Editing a minibinder against YceD

The target was the large ribosomal RNA subunit accumulation protein YceD from a Candidatus Competibacteraceae bacterium, and the starting design was a helical minibinder of 79 residues.

Target sequence: MSQLPTRIDPIVMAAETRVLEGLLPLARMPRVCAIVEQPLDTVKLRLRGTLDEAGRSLLLGHVYTQISMQCQRCLQAVAVQIDADFALAAVHSEQEAALLPDNYEPLLLPLGEDVSLVELIEDEVLLNLPIVARHEVSECAASTKDVSTAADGAADDVYQPFAGLADLLAKRPD

Starting design: SSLDKEVGRIVFRELKRLAEKNGLEEELELLRDAYERFRSGKRSERRFKAAVANMYLILRMKGDLDPSLRIIEEILEEN

The two are predicted to dock like this:
Amino acid sequence: MSQLPTRIDPIVMAAETRVLEGLLPLARMPRVCAIVEQPLDTVKLRLRGTLDEAGRSLLLGHVYTQISMQCQRCLQAVAVQIDADFALAAVHSEQEAALLPDNYEPLLLPLGEDVSLVELIEDEVLLNLPIVARHEVSECAASTKDVSTAADGAADDVYQPFAGLADLLAKRPD
Amino acid sequence: SSLDKEVGRIVFRELKRLAEKNGLEEELELLRDAYERFRSGKRSERRFKAAVANMYLILRMKGDLDPSLRIIEEILEEN
Repeated sequence: MSQLPTRIDPIVMAAETRVLEGLLPLARMPRVCAIVEQPLDTVKLRLRGTLDEAGRSLLLGHVYTQISMQCQRCLQAVAVQIDADFALAAVHSEQEAALLPDNYEPLLLPLGEDVSLVELIEDEVLLNLPIVARHEVSECAASTKDVSTAADGAADDVYQPFAGLADLLAKRPD
Repeated sequence: SSLDKEVGRIVFRELKRLAEKNGLEEELELLRDAYERFRSGKRSERRFKAAVANMYLILRMKGDLDPSLRIIEEILEEN
């Protein structure tokens, strides 16, 4: 595997059809390190630049890692696997982003700028983590049927930060 | 689907409150930056969602039981 660059230019990668493969240490990903139990692992990366039929600059990527997270039920370690493909389209405006096919994610690229490879891949790892990391019920030491609800006897003046949110969501299309 | 701007504002406000309660100043700075970019346009939504998920997971690891976290979890799963 070749050395991975610190920064990449998606436009150049797409125009030159470059391929990057390698390992990125989790220790260089501070947002991921804040949530994993053993941050000594690596992320296996494959990233390919290409142009699509419309001439869009694409980064087609794959990330693989296995990490240990805290189970949200029993608070002990649970294994989480990330094994995901992604497709990023370099765009320079919201208008361009709005025209992308649904399977492409916009990558905002200010003119004349490149991007940090580690930060880009860290985003992909974070986007693919389970929102709630839990053992299966049979594997969890603290298996219970119920999660505690709000305290009994709540007063009318209890802080309700999401008051009105259900109304907003009910009026949204889809 | 797209994250509604008003929903995003409320999510940020609640995560900011919880981050301050838990002494997560560095993590809050990253979330704030992502939120400010999100306010400016749809193209920043992906990074904001990642920052929200990251803060949510950190708060859950600290054992915070605030009811807002359950609602934020539901919003993340829907978007």

All structures and binding outcomes described here came from computation, and none was measured in an experiment.

The starting design sat mainly on its third helix. Binder A50, N54, L57, I58 and M61 lay across a largely hydrophobic surface formed by target A34, I35, L126, L127 and L129, while binder R46 and R47 made salt bridges with target E124 and D123, respectively. Binder Y56, E73, L76 and E77 gathered around target I131, and the first and fourth helices met target F162 and L165. Each trial edited the incumbent, meaning the best design so far, and was compared with it.

Trial 1 changed E to I at position 6 and L to I at position 76. Predicted binding was greatly reduced. Binder E6, in the first helix, had made no consistent contact, whereas L76, in the fourth, had rested against target I131. The variant could not be placed reliably on the target, so its new contacts were unknown. Isoleucine branches close to the backbone and suits a helix less well than either original residue, but the loss could not be assigned to one edit. Both were discarded.

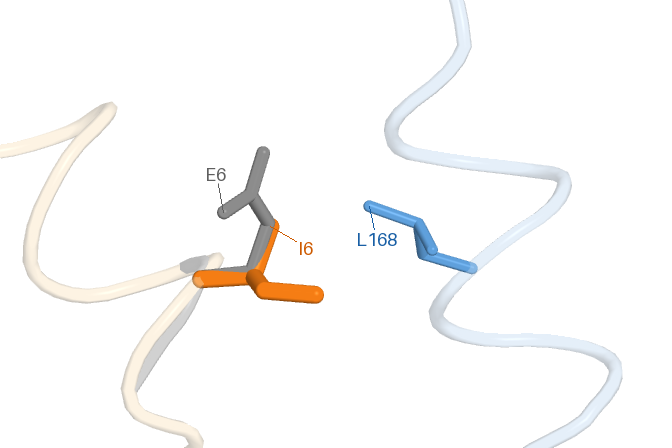
E to I at position 6 near target L168, with the variant overlaid on the earlier pose, the old side chain gray, the new one orange and target residues blue. In every panel, a dashed line is a polar contact in that particular model; only those that persist from model to model count as bonds in the text.

Trial 2 changed A to K at position 53, and predicted binding improved by a large margin. The alanine, in the middle of the third helix, had not engaged the target. The lysine lay along target L126, L127 and L129 and hydrogen-bonded to their backbones. Target L126 and L127 sit where a helix gives way to a loop, and such helix ends expose carbonyl oxygens that welcome a positive charge. Lysine probably succeeded by offering both a hydrocarbon stem for the leucines and an amino group for the backbone. Elsewhere, binder K5 gained a salt bridge with target E94 and A50 reached target L126, while V7 lost target L165. This variant became the incumbent.

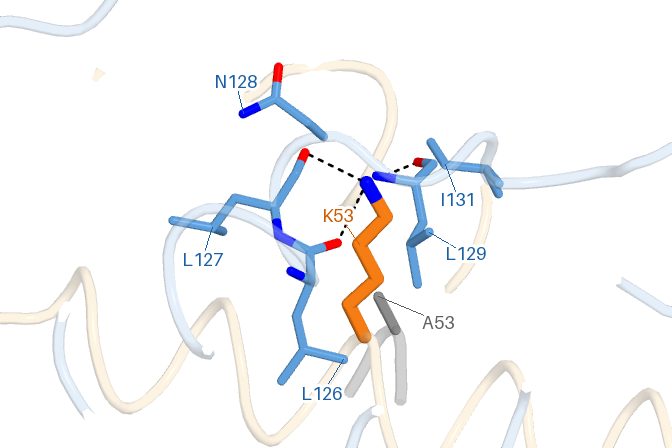
A to K at position 53, with target L126, L127, N128, L129 and I131.

Trial 3 combined S to R at position 2 with F to Y at position 38. Together they improved predicted binding. Position 2, in the N-terminal loop, went from having no regular partner in the incumbent to grazing target A97 and R172. Position 38, in the second helix, only brushed target E94 with either ring. Such faint contacts did not explain the gain, and this trial could not separate the edits. Both were carried forward.

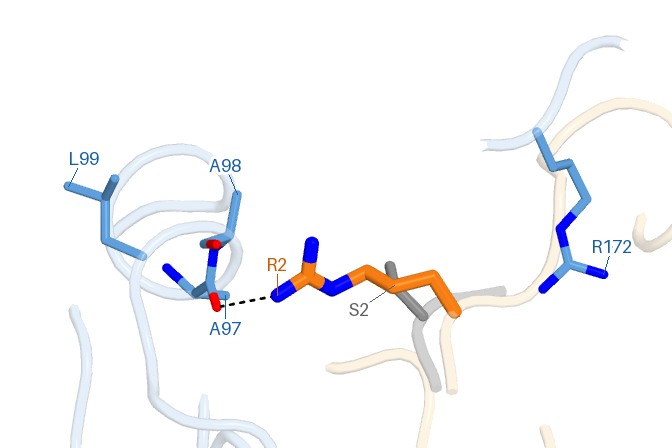
S to R at position 2, with target A97, A98, L99 and R172.

Trial 4 changed R to L at position 17 and left predicted binding essentially unchanged. The arginine, in the first helix, had leaned on target Y159 and hydrogen-bonded to it, and the leucine did neither. New contacts appeared elsewhere, including a salt bridge from binder R9 to target D174. Either these compensated or the Y159 contact had been worth little. The incumbent stayed.

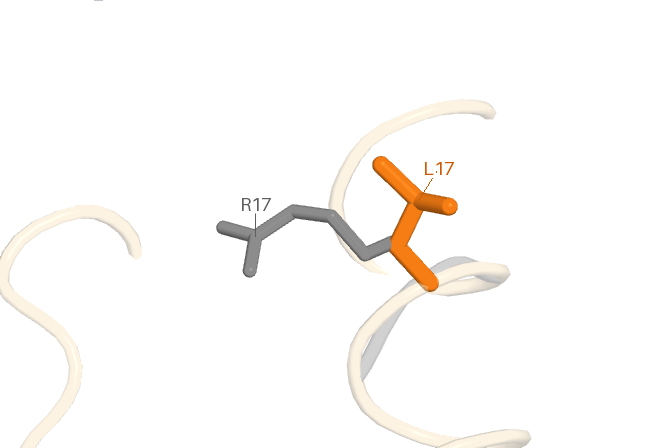
R to L at position 17, with the old binder overlaid on the new pose and no target residue near enough to draw.

Trial 5 changed S to A at position 68. Predicted binding stayed about the same. The serine, in the fourth helix, had only skimmed target P161 and F162, and the alanine made no lasting contact. The hydroxyl apparently contributed little, and the edit was not kept.

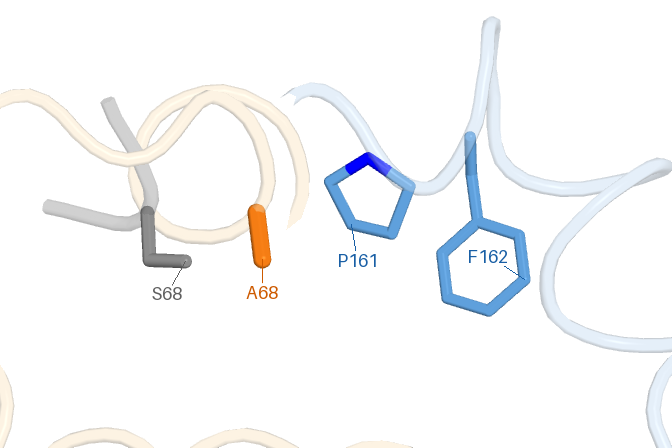
S to A at position 68, with target P161 and F162.

Trial 6, V to I at position 7, also had no clear effect on predicted binding. In the incumbent, this first-helix valine touched target L165 and L168. The isoleucine touched only L165, and binder I58 lost its contact with target A34. A larger hydrophobic side chain thus bought no additional contact, and valine remained.

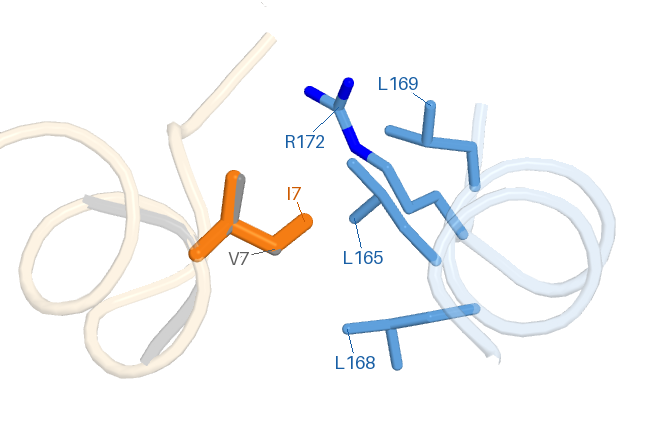
V to I at position 7, with target L165, L168, L169 and R172.

Trial 7 paired R to A at position 2 with A to Y at position 50, and predicted binding was sharply reduced. Binder R2 had been at the fringe of the interface, but A50 had nestled against target D123, L126 and L127 at its center. No dependable arrangement of the complex emerged for the variant. A tyrosine ring could plausibly have crowded the space that a methyl group had filled, although removing the arginine might also have mattered. Neither edit was kept.

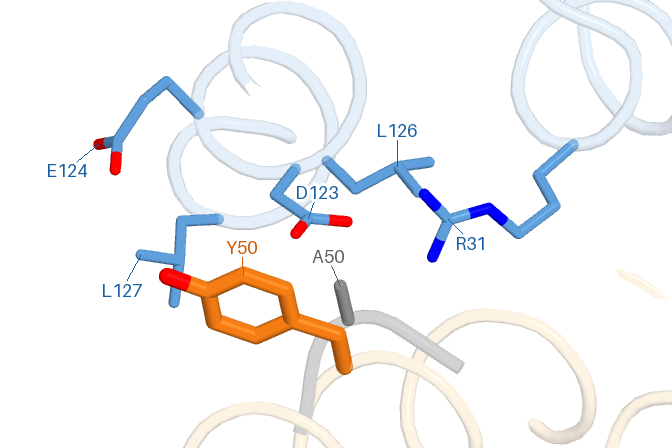
A to Y at position 50, with target R31, D123, E124, L126 and L127.

Trial 8 changed A to L at position 50 alone. Predicted binding was greatly reduced. The leucine met the same target residues as the alanine, D123, L126 and L127, but its neighbors suffered. Binder K53 no longer lay against target L126, R43 lost a salt bridge with target E113, and S44 lost a hydrogen bond to the backbone of target P106. New contacts with target L165 and L169 did not make up the difference. Extra bulk probably kept the third helix from seating closely, a reading that also fitted the tyrosine variant. Alanine was retained.

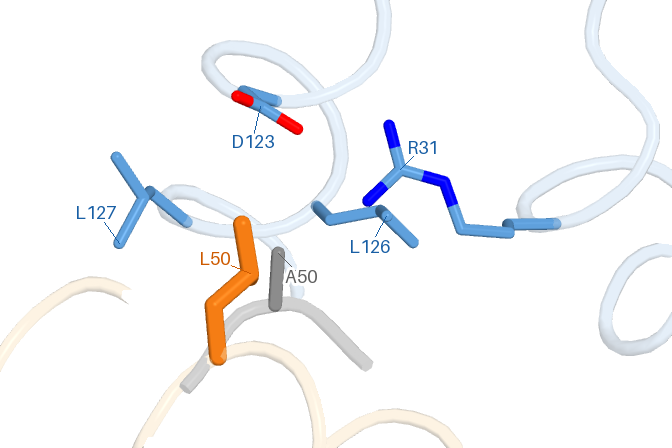
A to L at position 50, with target R31, D123, L126 and L127.

Trial 9 changed R to E at position 17 and R to E at position 70, leaving predicted binding roughly unchanged. Position 17 again gave up target Y159, while position 70, in the fourth helix, had no consistent partner with either charge. Binder E14 gained a salt bridge with target K171, and S44 met target L107. With both leucine and glutamate tolerated at position 17, its hydrogen bond seemed dispensable. The incumbent stood.

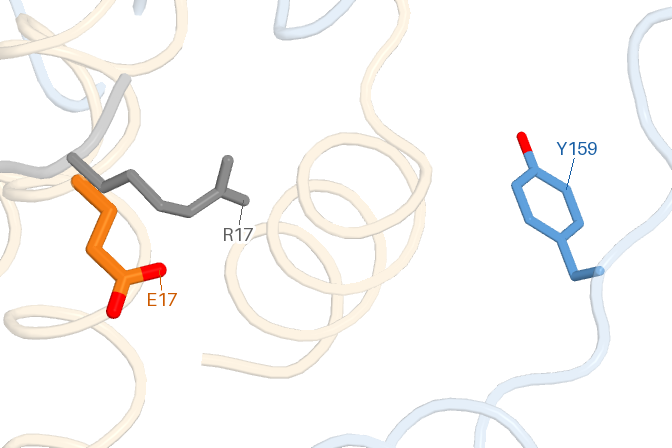
R to E at position 17, with target Y159.

Trial 10 changed L to S at position 3. There was no appreciable change in predicted binding. Neither residue at this loop position engaged the target. Binder R13 and E14 gained salt bridges with target D174 and R172, respectively, while binder R17 came close to the like-charged R172. These shifts near the target's C-terminus brought no net benefit, and the edit was dropped.

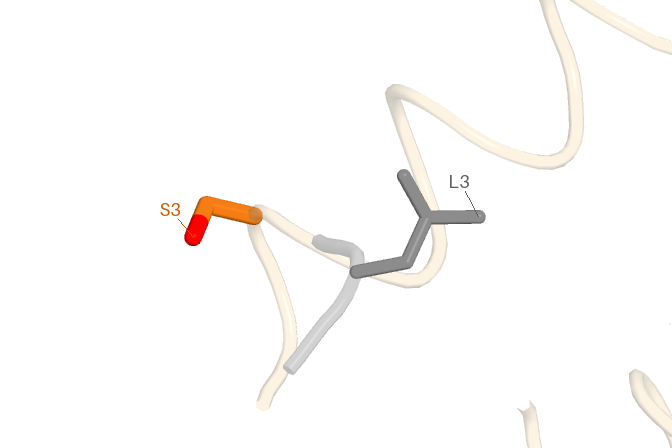
L to S at position 3, with the old binder overlaid on the new pose and no target residue within drawing range.

Trial 11 changed R to S at position 2, restoring the original residue, and reduced predicted binding. The serine made a backbone hydrogen bond to target R172, where the arginine had only grazed A97 and R172, so the contacts did not account for the result. Because Y38 was still present, however, the comparison showed that R2 helped in the predictions and suggested that it had contributed to the gain in trial 3. The arginine stayed.

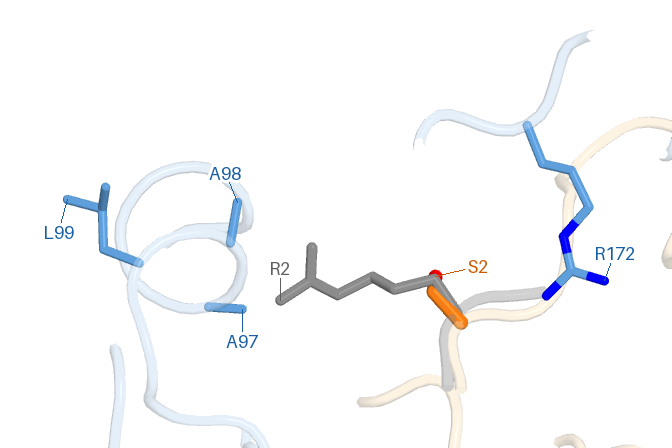
R to S at position 2, with target A97, A98, L99 and R172.

Trial 12 changed R to S at position 47. Predicted binding improved. The arginine, in the third helix, had formed salt bridges with target E119 and D123, but had also sat close to the positive charge of target R31. The serine hydrogen-bonded to D123, keeping a polar link while presumably relieving the repulsion. Binder R37 took up a salt bridge with target E119, D4 paired with target R172, and I10 met target L165, although the R43 bridge to target E113 and the S44 bond to target P106 were lost. Salt bridges, it appeared, had to be weighed against the other charges around them. This variant became the incumbent.

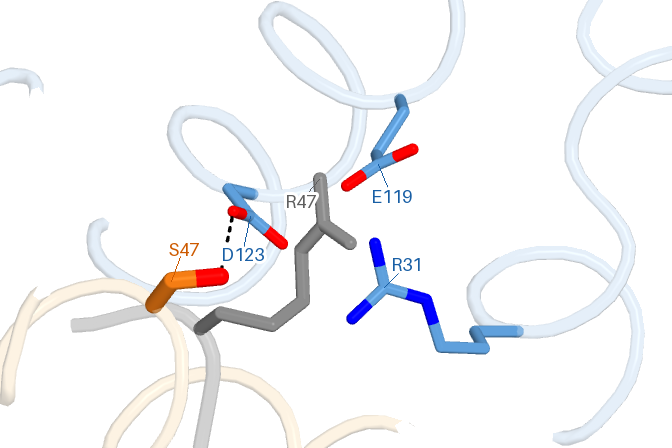
R to S at position 47, with target R31, E119 and D123.

Trial 13 changed E to D at position 6, with predicted binding about the same as before. In this incumbent, the glutamate touched target L168 and formed a salt bridge with target R172. The shorter aspartate kept the bridge but lost the leucine contact, which therefore seemed minor. The edit was not adopted.

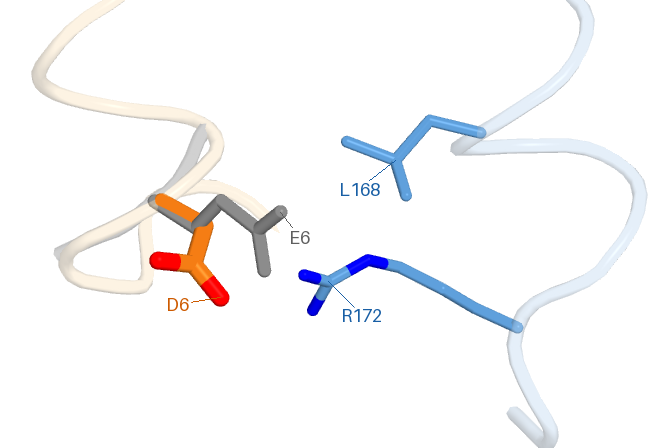
E to D at position 6, with target L168 and R172.

Trial 14 applied S to A at position 68 to the newer incumbent. Once more, predicted binding was effectively unchanged. This time both serine and alanine rested against target F162, suggesting that either small side chain served. Serine remained.

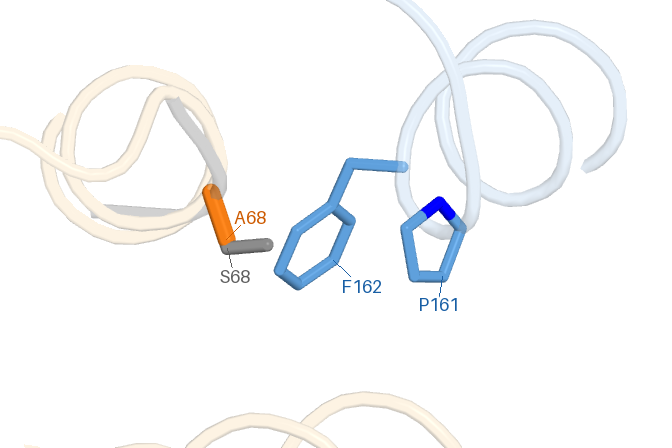
S to A at position 68 in the newer incumbent, with target P161 and F162.

Trial 15 joined E to V at position 14 with I to F at position 72. The pair reduced predicted binding substantially. Both positions, in the first and fourth helices respectively, contacted target F162 before and after. Binder I10, however, lost target F162 and L165, and R43 lost its salt bridge with target E119, while I71 gained target A166. Reshaping the side chains around F162 may have spoiled their shared fit, though neither edit could be singled out. Both were set aside.

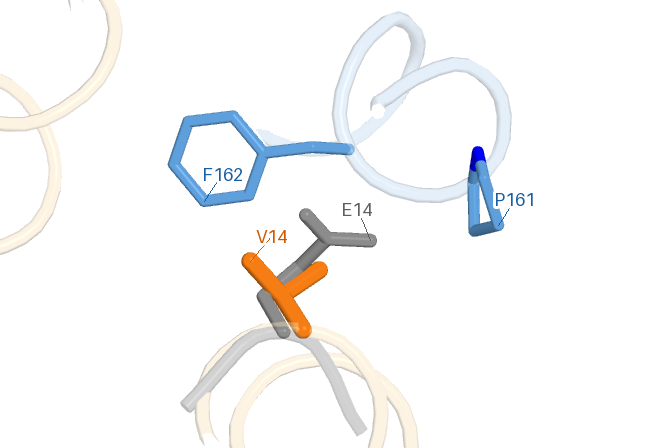
E to V at position 14, with target P161 and F162.

Trial 16 changed L to F at position 3 and S to L at position 47, and predicted binding was greatly reduced. Position 3 still had no partner. At position 47, the hydrogen bond to target D123 became a nonpolar contact, a poor match for a carboxylate. Binder R37, K42 and R43 lost target E119, P110 and L109, respectively, while E14 gained a hydrogen bond to target Y159. The leucine at position 47 was the likelier cause, but it was not tested alone. The incumbent was kept.

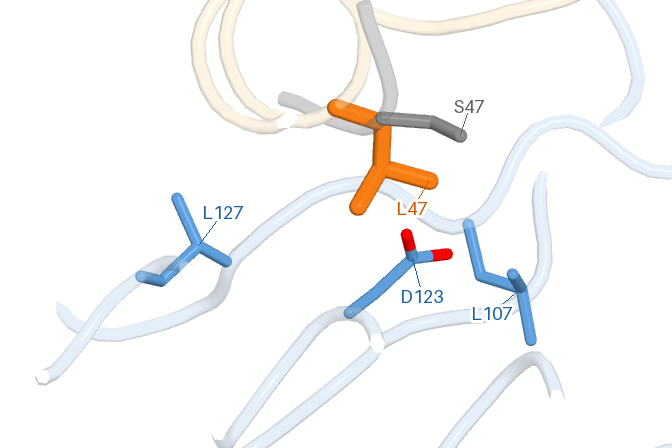
S to L at position 47, with target L107, D123 and L127.

The best design overall came from trial 12. It carried S to R at position 2, F to Y at position 38, R to S at position 47 and A to K at position 53. Its interface was modelled with confidence, and its predicted binding was greatly improved over the start.

Final design: SRLDKEVGRIVFRELKRLAEKNGLEEELELLRDAYERYRSGKRSERSFKAAVKNMYLILRMKGDLDPSLRIIEEILEEN

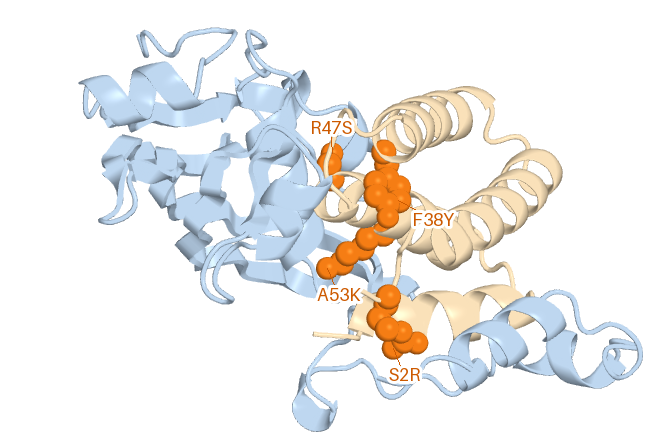
The whole final complex, with the target pale blue, the binder pale orange and the side chains that differ from the start shown as orange spheres.

Against this target, the predictions favored a closely seated third helix: lysine at binder position 53 to reach the backbone of target L126, L127 and L129, a small alanine at position 50, and a small polar serine at position 47 beside target D123. They also favored arginine over serine at position 2, for reasons the contacts left unclear. The best model further used binder R46 against target E105 and E124, N54 against the backbone of target R31, and hydrophobic L57, I58 and M61 over the patch around target A34 and I35, although these were never varied. Binder Y56 and L76 flanked target I131, and I10, I71 and I72 lay around target F162. The substitutions tried singly at positions 3, 6, 7, 17 and 68 made little difference. The predictions argued against bulk at position 50 and a positive side chain at position 47 near target R31. More tentatively, since the evidence came from paired edits, they discouraged a hydrophobic residue at position 47 and reshaping the side chains around target F162 and I131.